# A helical minibinder against PTS sugar transporter subunit IIA

The starting design is a 94-residue minibinder that rests its first and third helices against PTS sugar transporter subunit IIA from Pediococcus.

Target sequence: MDSDVKCAAFIDVKVAPQKEAALATTAELLANQWSIDGKELYTSFVNREAESSTGFGDGIAIPHAKVSGLEAPVVGILTYADPVEWAAIDEQPVSLAIALIVPTKADQVHLRLLSKLARKLVDHDYAEGLRRSAHDAAQLTKQVQQALAE

Starting binder: DDEELEEEIEELEEEFEKIEAFFDADYEGFSEEEREEFEEFAEKLFEQAKEVKEAYKESKDDEFKEVIKLIFANAMLIIELANYFEEKEKEKNQ

Co-folded model of the target and the binder:
Amino acid sequence: MDSDVKCAAFIDVKVAPQKEAALATTAELLANQWSIDGKELYTSFVNREAESSTGFGDGIAIPHAKVSGLEAPVVGILTYADPVEWAAIDEQPVSLAIALIVPTKADQVHLRLLSKLARKLVDHDYAEGLRRSAHDAAQLTKQVQQALAE
Amino acid sequence: DDEELEEEIEELEEEFEKIEAFFDADYEGFSEEEREEFEEFAEKLFEQAKEVKEAYKESKDDEFKEVIKLIFANAMLIIELANYFEEKEKEKNQ
């Protein structure tokens, strides 16, 4: 598996401050980016969030989904213009989402990539670095791709 | 207590590695015994989460934040692994 995962970053995305609205906009943007079914993507995000929040803390969430029609994993990176309530573990609202989207049959790749992201986000300095780069799409992309390659 | 917290961080990282080992196992090699072992392991993690969360409420030490995030990371991966096992069970019954 190539560790160079395709990423796209969207800066200052305007959404209502509710998780469902943020996920709907996120799904729409990413579905357009990679030509995947937006309704399927949104449903997959919401179904996963219903199990437990993906709000990791420090203003960061990692919504994730499996979708049909995708050939390889992709990652969307979004900063929200206004913080979004996500029921995160530290009860802070979310301003940065790292959305991991994988093919429906890529269970092991899904788990491995999610594990790499989660491991890095435990590191406060890494999480702070992402937030400090919230205005720079290229830098955010680079930092996330580096975490996924590790 | 820094020494106690360091020990819990190391334990959580070892548990994280165990979860990753389940990812690497051959799907055809999973047994009922291995699945039961995973469930007992998950229960242990949730008990640890309770203890660390109480300790954080008392100290508000930033190192407890790191431990809580490690617990959350482990719990998130357990959820995904549980969903994976359920999908494999459905495939067996088709």

Helix 3 supplies most of the interface. Binder K69, F72 and A73 gather around target F56, while binder M76 and E80 reach target H64, and E80 also pairs with target R48. On helix 1, binder F16, E20, F23 and D24 line the target helix running from Q108 to R119.

Every structure and outcome here is a computed prediction, not a measurement. Below, residues belong to the binder unless marked as the target's.

## The acidic end of helix 3 and the aromatic contacts

Step 1. How do L70->V, E80->K and E87->D affect complex formation?

Result: Complex formation is predicted to be strongly disfavoured, so the start remains the running best. Originally, L70 touches target V122, while E80 and E87 form salt bridges with target R48 and K66 respectively. The variant cannot be placed reliably, leaving its contacts unknown. A lysine facing target R48 plausibly causes repulsion, though the other edits may contribute.

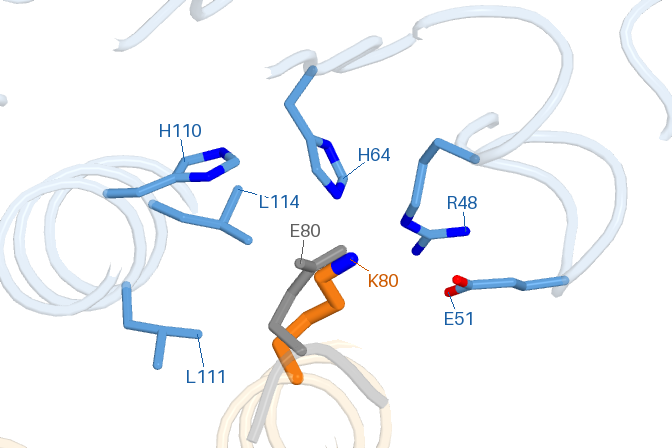
E80->K near target R48, H64 and H110, with the old side chain gray, the new one orange and target residues blue. Each close-up shows one of several predicted models, with close polar atoms joined by dashes; the description keeps to bonds found in a majority of the models.

Step 2. What would you expect from D1->S, F16->Q and F72->V?

Result: Expect roughly unchanged binding; the edits are not kept. Position 1 has no lasting contact either way. Q16 only grazes target R119, where F16 packed. V72 loses target T54 and G55 but still meets target F56 and I89, which may be enough hydrophobic contact here.

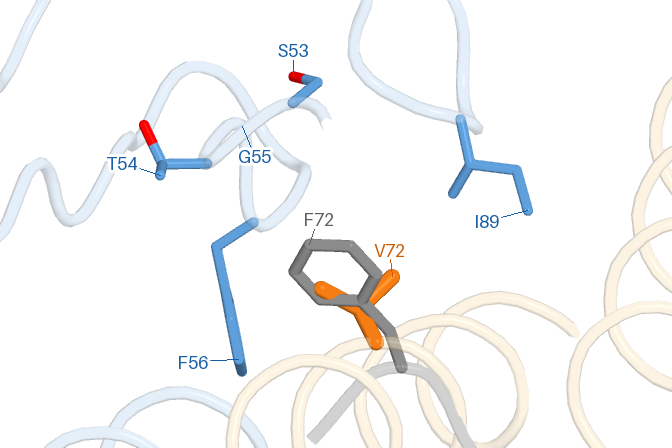
F72->V beside target T54, G55, F56 and I89.

Step 3. Is the variant with F16->I, Y27->A and F72->I an upgrade or a downgrade?

Result: It is predicted to be a lateral move, and the running best stands. I16 still lies against target R119, I72 retains target F56 and I89, and A27 gives up only a faint touch on target Q108. Neither phenylalanine ring appears indispensable in this setting.

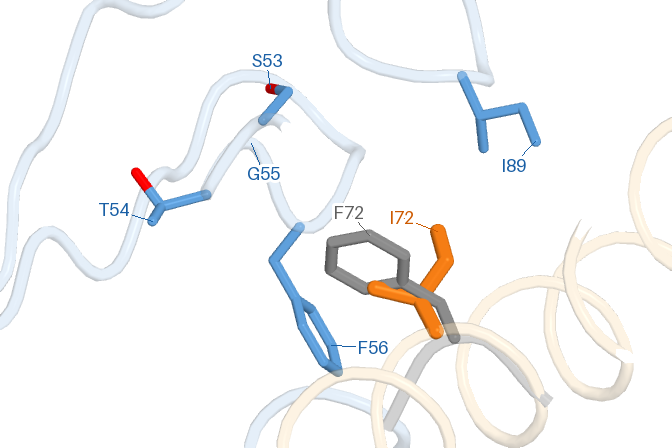
F72->I beside target T54, G55, F56 and I89.

Step 4. Do F23->Y, Y27->S and L70->V weaken or strengthen binding?

Result: They weaken predicted binding and are dropped. Y23 lies against target L111, R112 and S115 but lacks the backbone hydrogen bond F23 made to target Q108, which D26 now bonds instead. Position 27 stays marginal, and the shorter V70 scarcely reaches target V122. That lost packing may matter, but no edit is isolated.

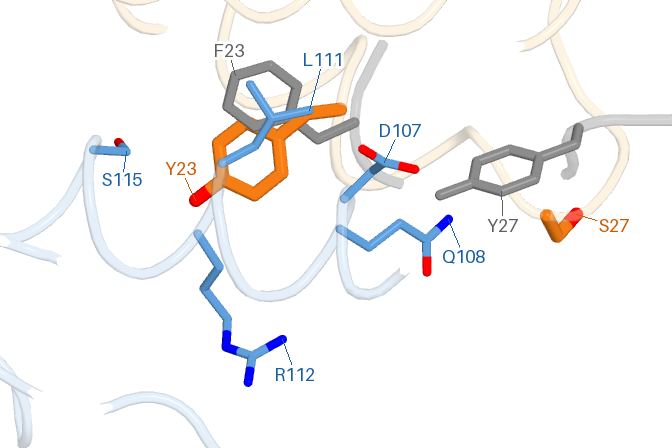
F23->Y and Y27->S near target Q108, L111, R112 and S115.

## Along the face of helix 3

Step 5. What happens to complex formation with F16->V, K69->R and M76->F?

Result: It is predicted to be disfavoured, and nothing carries forward. V16 nearly loses target R119. R69 preserves the salt bridge to target D58 but leaves target F56, while F76 no longer reaches target L114. Preserving charge or hydrophobic character may not suffice when side-chain shape changes.

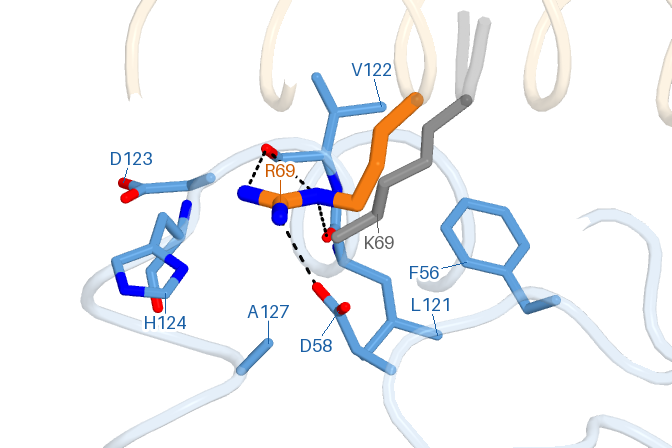
K69->R among target F56, D58, V122 and H124.

Step 6. What should you expect if F23->Y and E80->D are applied?

Result: Expect stronger binding, probably; this becomes the running best. Y23 keeps the backbone hydrogen bond to target Q108 and adds packing against target R112. D80 retains the salt bridge to target R48 and the hydrogen bond to target H64, though not the one to target H110. The shorter acid seems to suit this polar site, but the credit cannot be divided, and Y23 also appears in the weaker step 4 variant.

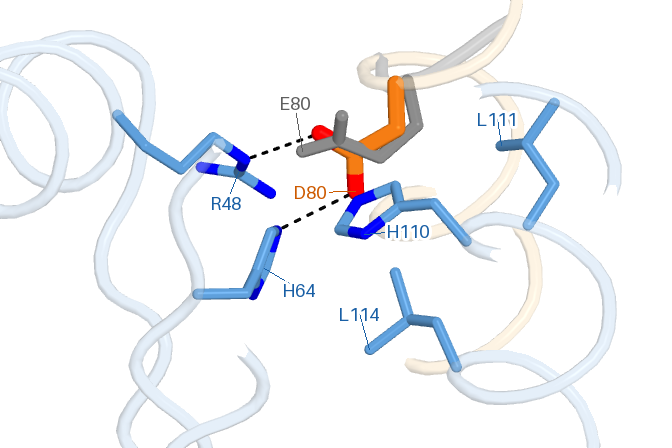
E80->D near target R48, H64, H110 and L114.

Step 7. Should F72->L with M76->I count as an upgrade or a downgrade from the running best?

Result: A predicted downgrade, so both edits are discarded. L72 holds target I89 but loses target G55 and F56, and I76 loses target H64. A broad ring and a long, flexible methionine may together cover this surface better than branched replacements.

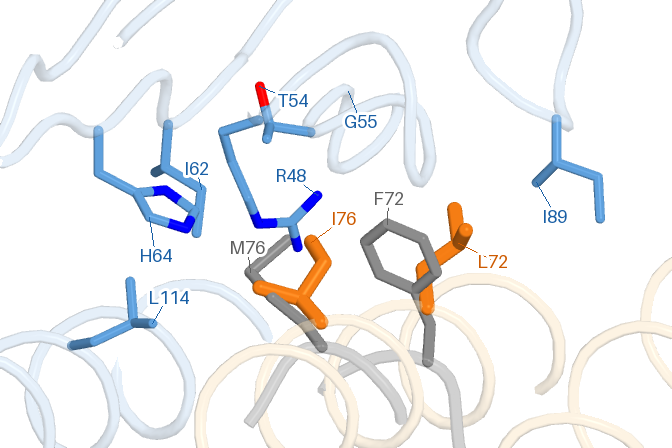
M76->I and F72->L near target T54, I62, H64 and I89.

Step 8. Does N83->D weaken or strengthen binding?

Result: It strengthens modelled binding and joins Y23 and D80 in the running best. A hydrogen bond to target E51 gives way to two neighbouring negative charges, so the local contacts do not explain the gain. Elsewhere, Y23 picks up target S115 and K53 bonds to the backbone of target A87, suggesting a small shift in fit.

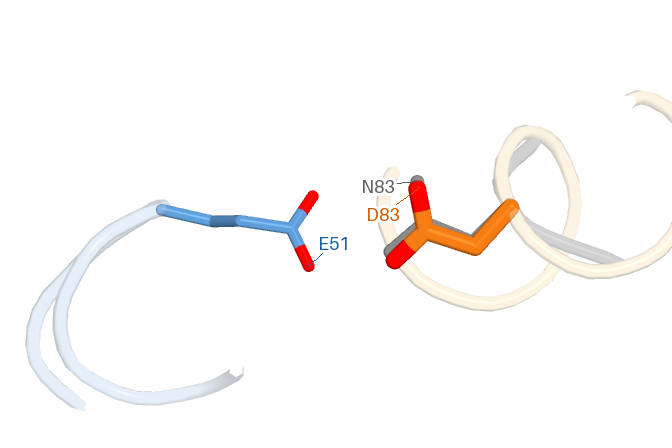
N83->D beside target E51.

Step 9. How does complex formation respond to E66->M, D80->Y and L81->I?

Result: It is predicted to be heavily disfavoured, and the edits are dropped. M66 loses a hydrogen bond to the backbone of target H124, while I81 keeps contact with target L111. Y80 lies against target H64 but forfeits the hydrogen bond to it and the salt bridge to target R48. As in step 1, removing this acid is a plausible cause.

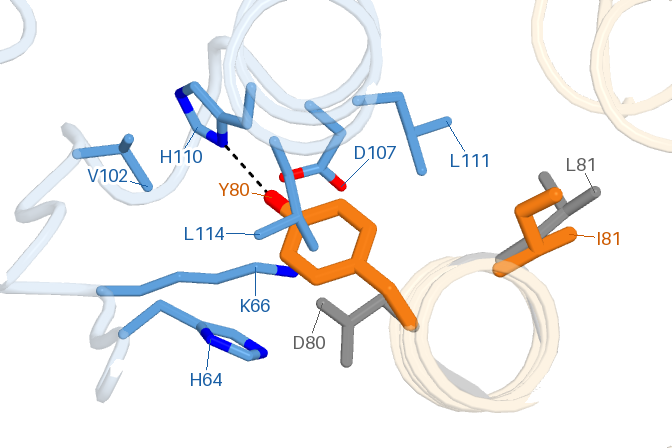
D80->Y and L81->I near target H64, K66, L111 and L114.

## Helix 2 and the rim of the interface

Step 10. What would you expect of F16->V together with K53->N?

Result: Expect much weaker binding, most likely; the running best is unchanged. F16 rested on target S115 and R119, whereas V16 just brushes the arginine. N53 loses the bond to the backbone of target A87 and only skims target I89. The salt bridge from E13 to target R119 also disappears. This step alone cannot separate the two edits.

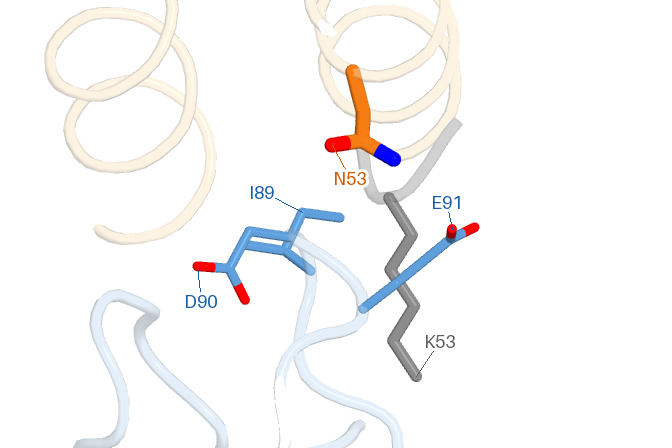
K53->N near target I89, D90 and E91, with the old binder laid onto the new pose.

Step 11. Do F46->L, D62->M and F72->I amount to an upgrade or a downgrade?

Result: The prediction is a downgrade, and none is kept. L46 and M62 make new contacts with target I89 and H124 respectively, while I72 gives up target T54 and G55. Since I72 is tolerated in step 3, the contacts offer no clear explanation.

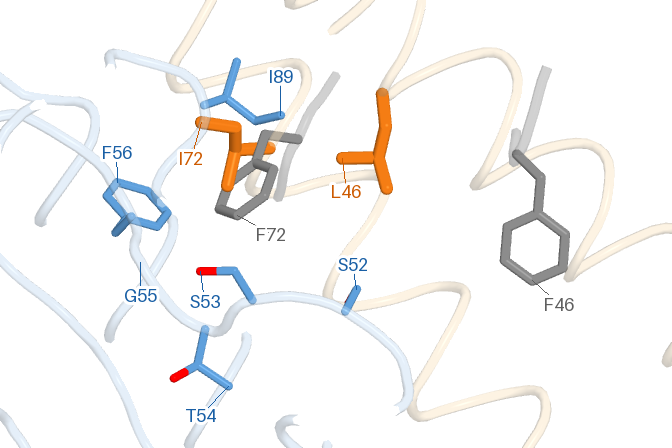
F72->I and F46->L near target T54, G55, F56 and I89.

Step 12. Is binding weakened or strengthened by I79->F, D83->Y and E87->D?

Result: Predicted binding weakens greatly, so the edits are set aside. Positions 79 and 83, formerly beside target E51, now put rings against target R48 and E51. The shorter D87 loses the salt bridge to target K66. That loss, or added bulk beside the arginine that D80 uses, could be responsible.

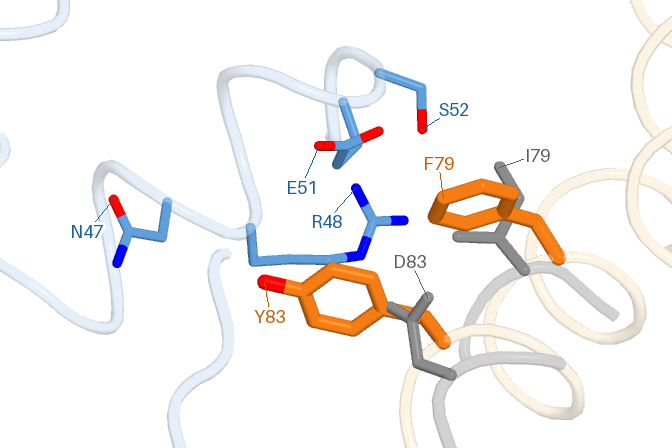
I79->F and D83->Y beside target R48 and E51.

Step 13. What do F22->L, E34->M and K53->N do to complex formation?

Result: Complex formation is predicted to be favoured, and all three enter the running best. Positions 22 and 34 make no stable target contact before or after. N53 trades target A87 and I89 for target D90. Meanwhile E20 gains a salt bridge to target R119, and Y23 a hydrogen bond to target S115, so the benefit may be indirect. Because N53 is accepted here, V16 becomes the likelier problem in step 10.

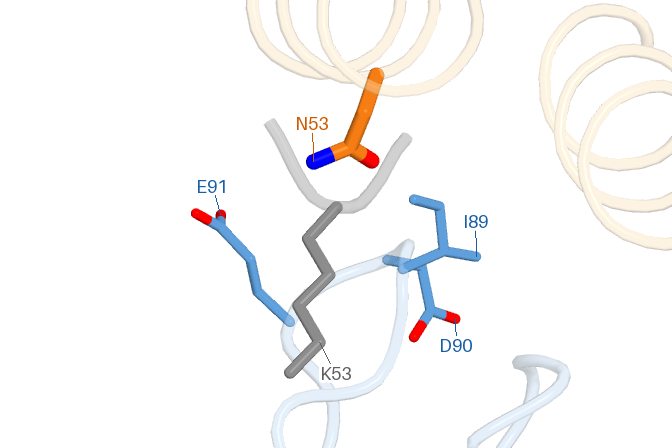
K53->N near target I89, D90 and E91, with the old binder superimposed on the new pose.

## Helix 1 against the target helix

Step 14. What would you expect from F16->V, Y23->F and D80->A?

Result: Expect far weaker binding; the running best stays. V16 gives up most of the packing on target S115, A118 and R119. F23 has no hydroxyl to bond with target S115, and A80 cannot make the polar links to target R48 and H64. Losses on both helices probably add up.

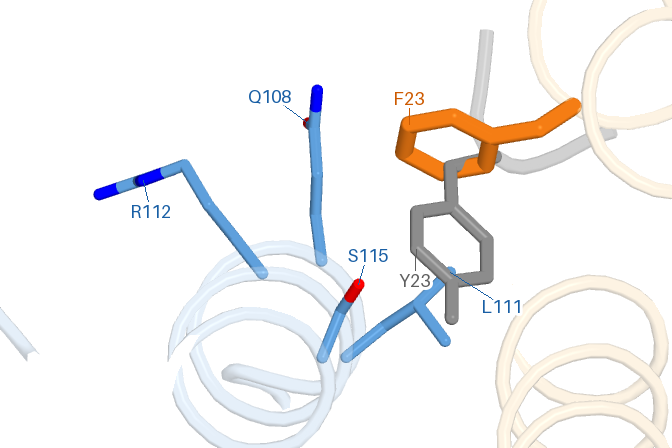
Y23->F beside target Q108, L111, R112 and S115.

Step 15. Are F16->A, D24->Y and A49->E together an upgrade or a downgrade?

Result: They are a large predicted downgrade and are not kept. A16 hardly reaches target R119, and Y24 loses the salt bridge to target R112. E49 puts a charge where alanine sat against the nonpolar target I89, and that contact fades. Each could contribute.

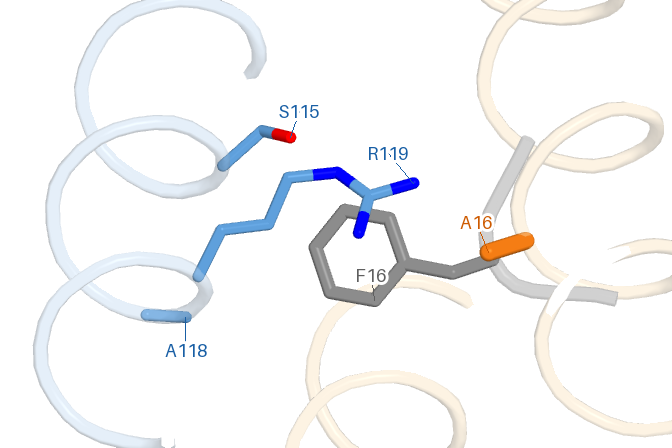
F16->A beside target S115, A118 and R119.

## The whole interface

The best design comes from step 13 and carries F22->L, F23->Y, E34->M, K53->N, E80->D and N83->D. It is predicted to bind far better than the start, with a confidently modelled interface.

Final binder: DDEELEEEIEELEEEFEKIEALYDADYEGFSEEMREEFEEFAEKLFEQAKEVNEAYKESKDDEFKEVIKLIFANAMLIIDLADYFEEKEKEKNQ

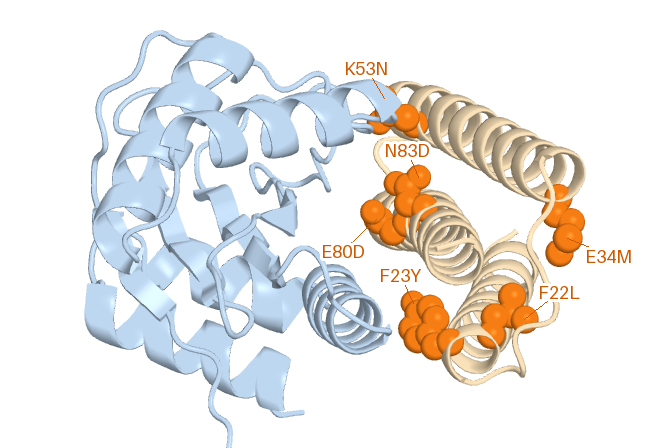
The final complex, with the target pale blue, the binder pale orange and side chains that differ from the start as orange spheres.

On helix 3, the predictions favour aspartate at 80, facing target R48 and H64, and aspartate at 83, the only edit shown to help on its own. They also support keeping a glutamate at 87 long enough to reach target K66. Binder K69 pairs with target D58, while L70, F72 and M76 cover target V122, F56, I89 and I62. Position 72 sometimes accepts a smaller hydrophobic residue.

On helix 1, they favour a sizeable side chain at 16 against target R119: phenylalanine, with isoleucine or glutamine tolerated in the combinations tried. The best design also places tyrosine at 23 by target S115, and acids at 20 and 24 opposite target R119 and R112.

Although the evidence comes from combined edits, the predictions argue against removing the acid at 24 or 80, using valine or alanine at 16, shortening 70 or 87, and placing aromatic rings at 79 and 83 together.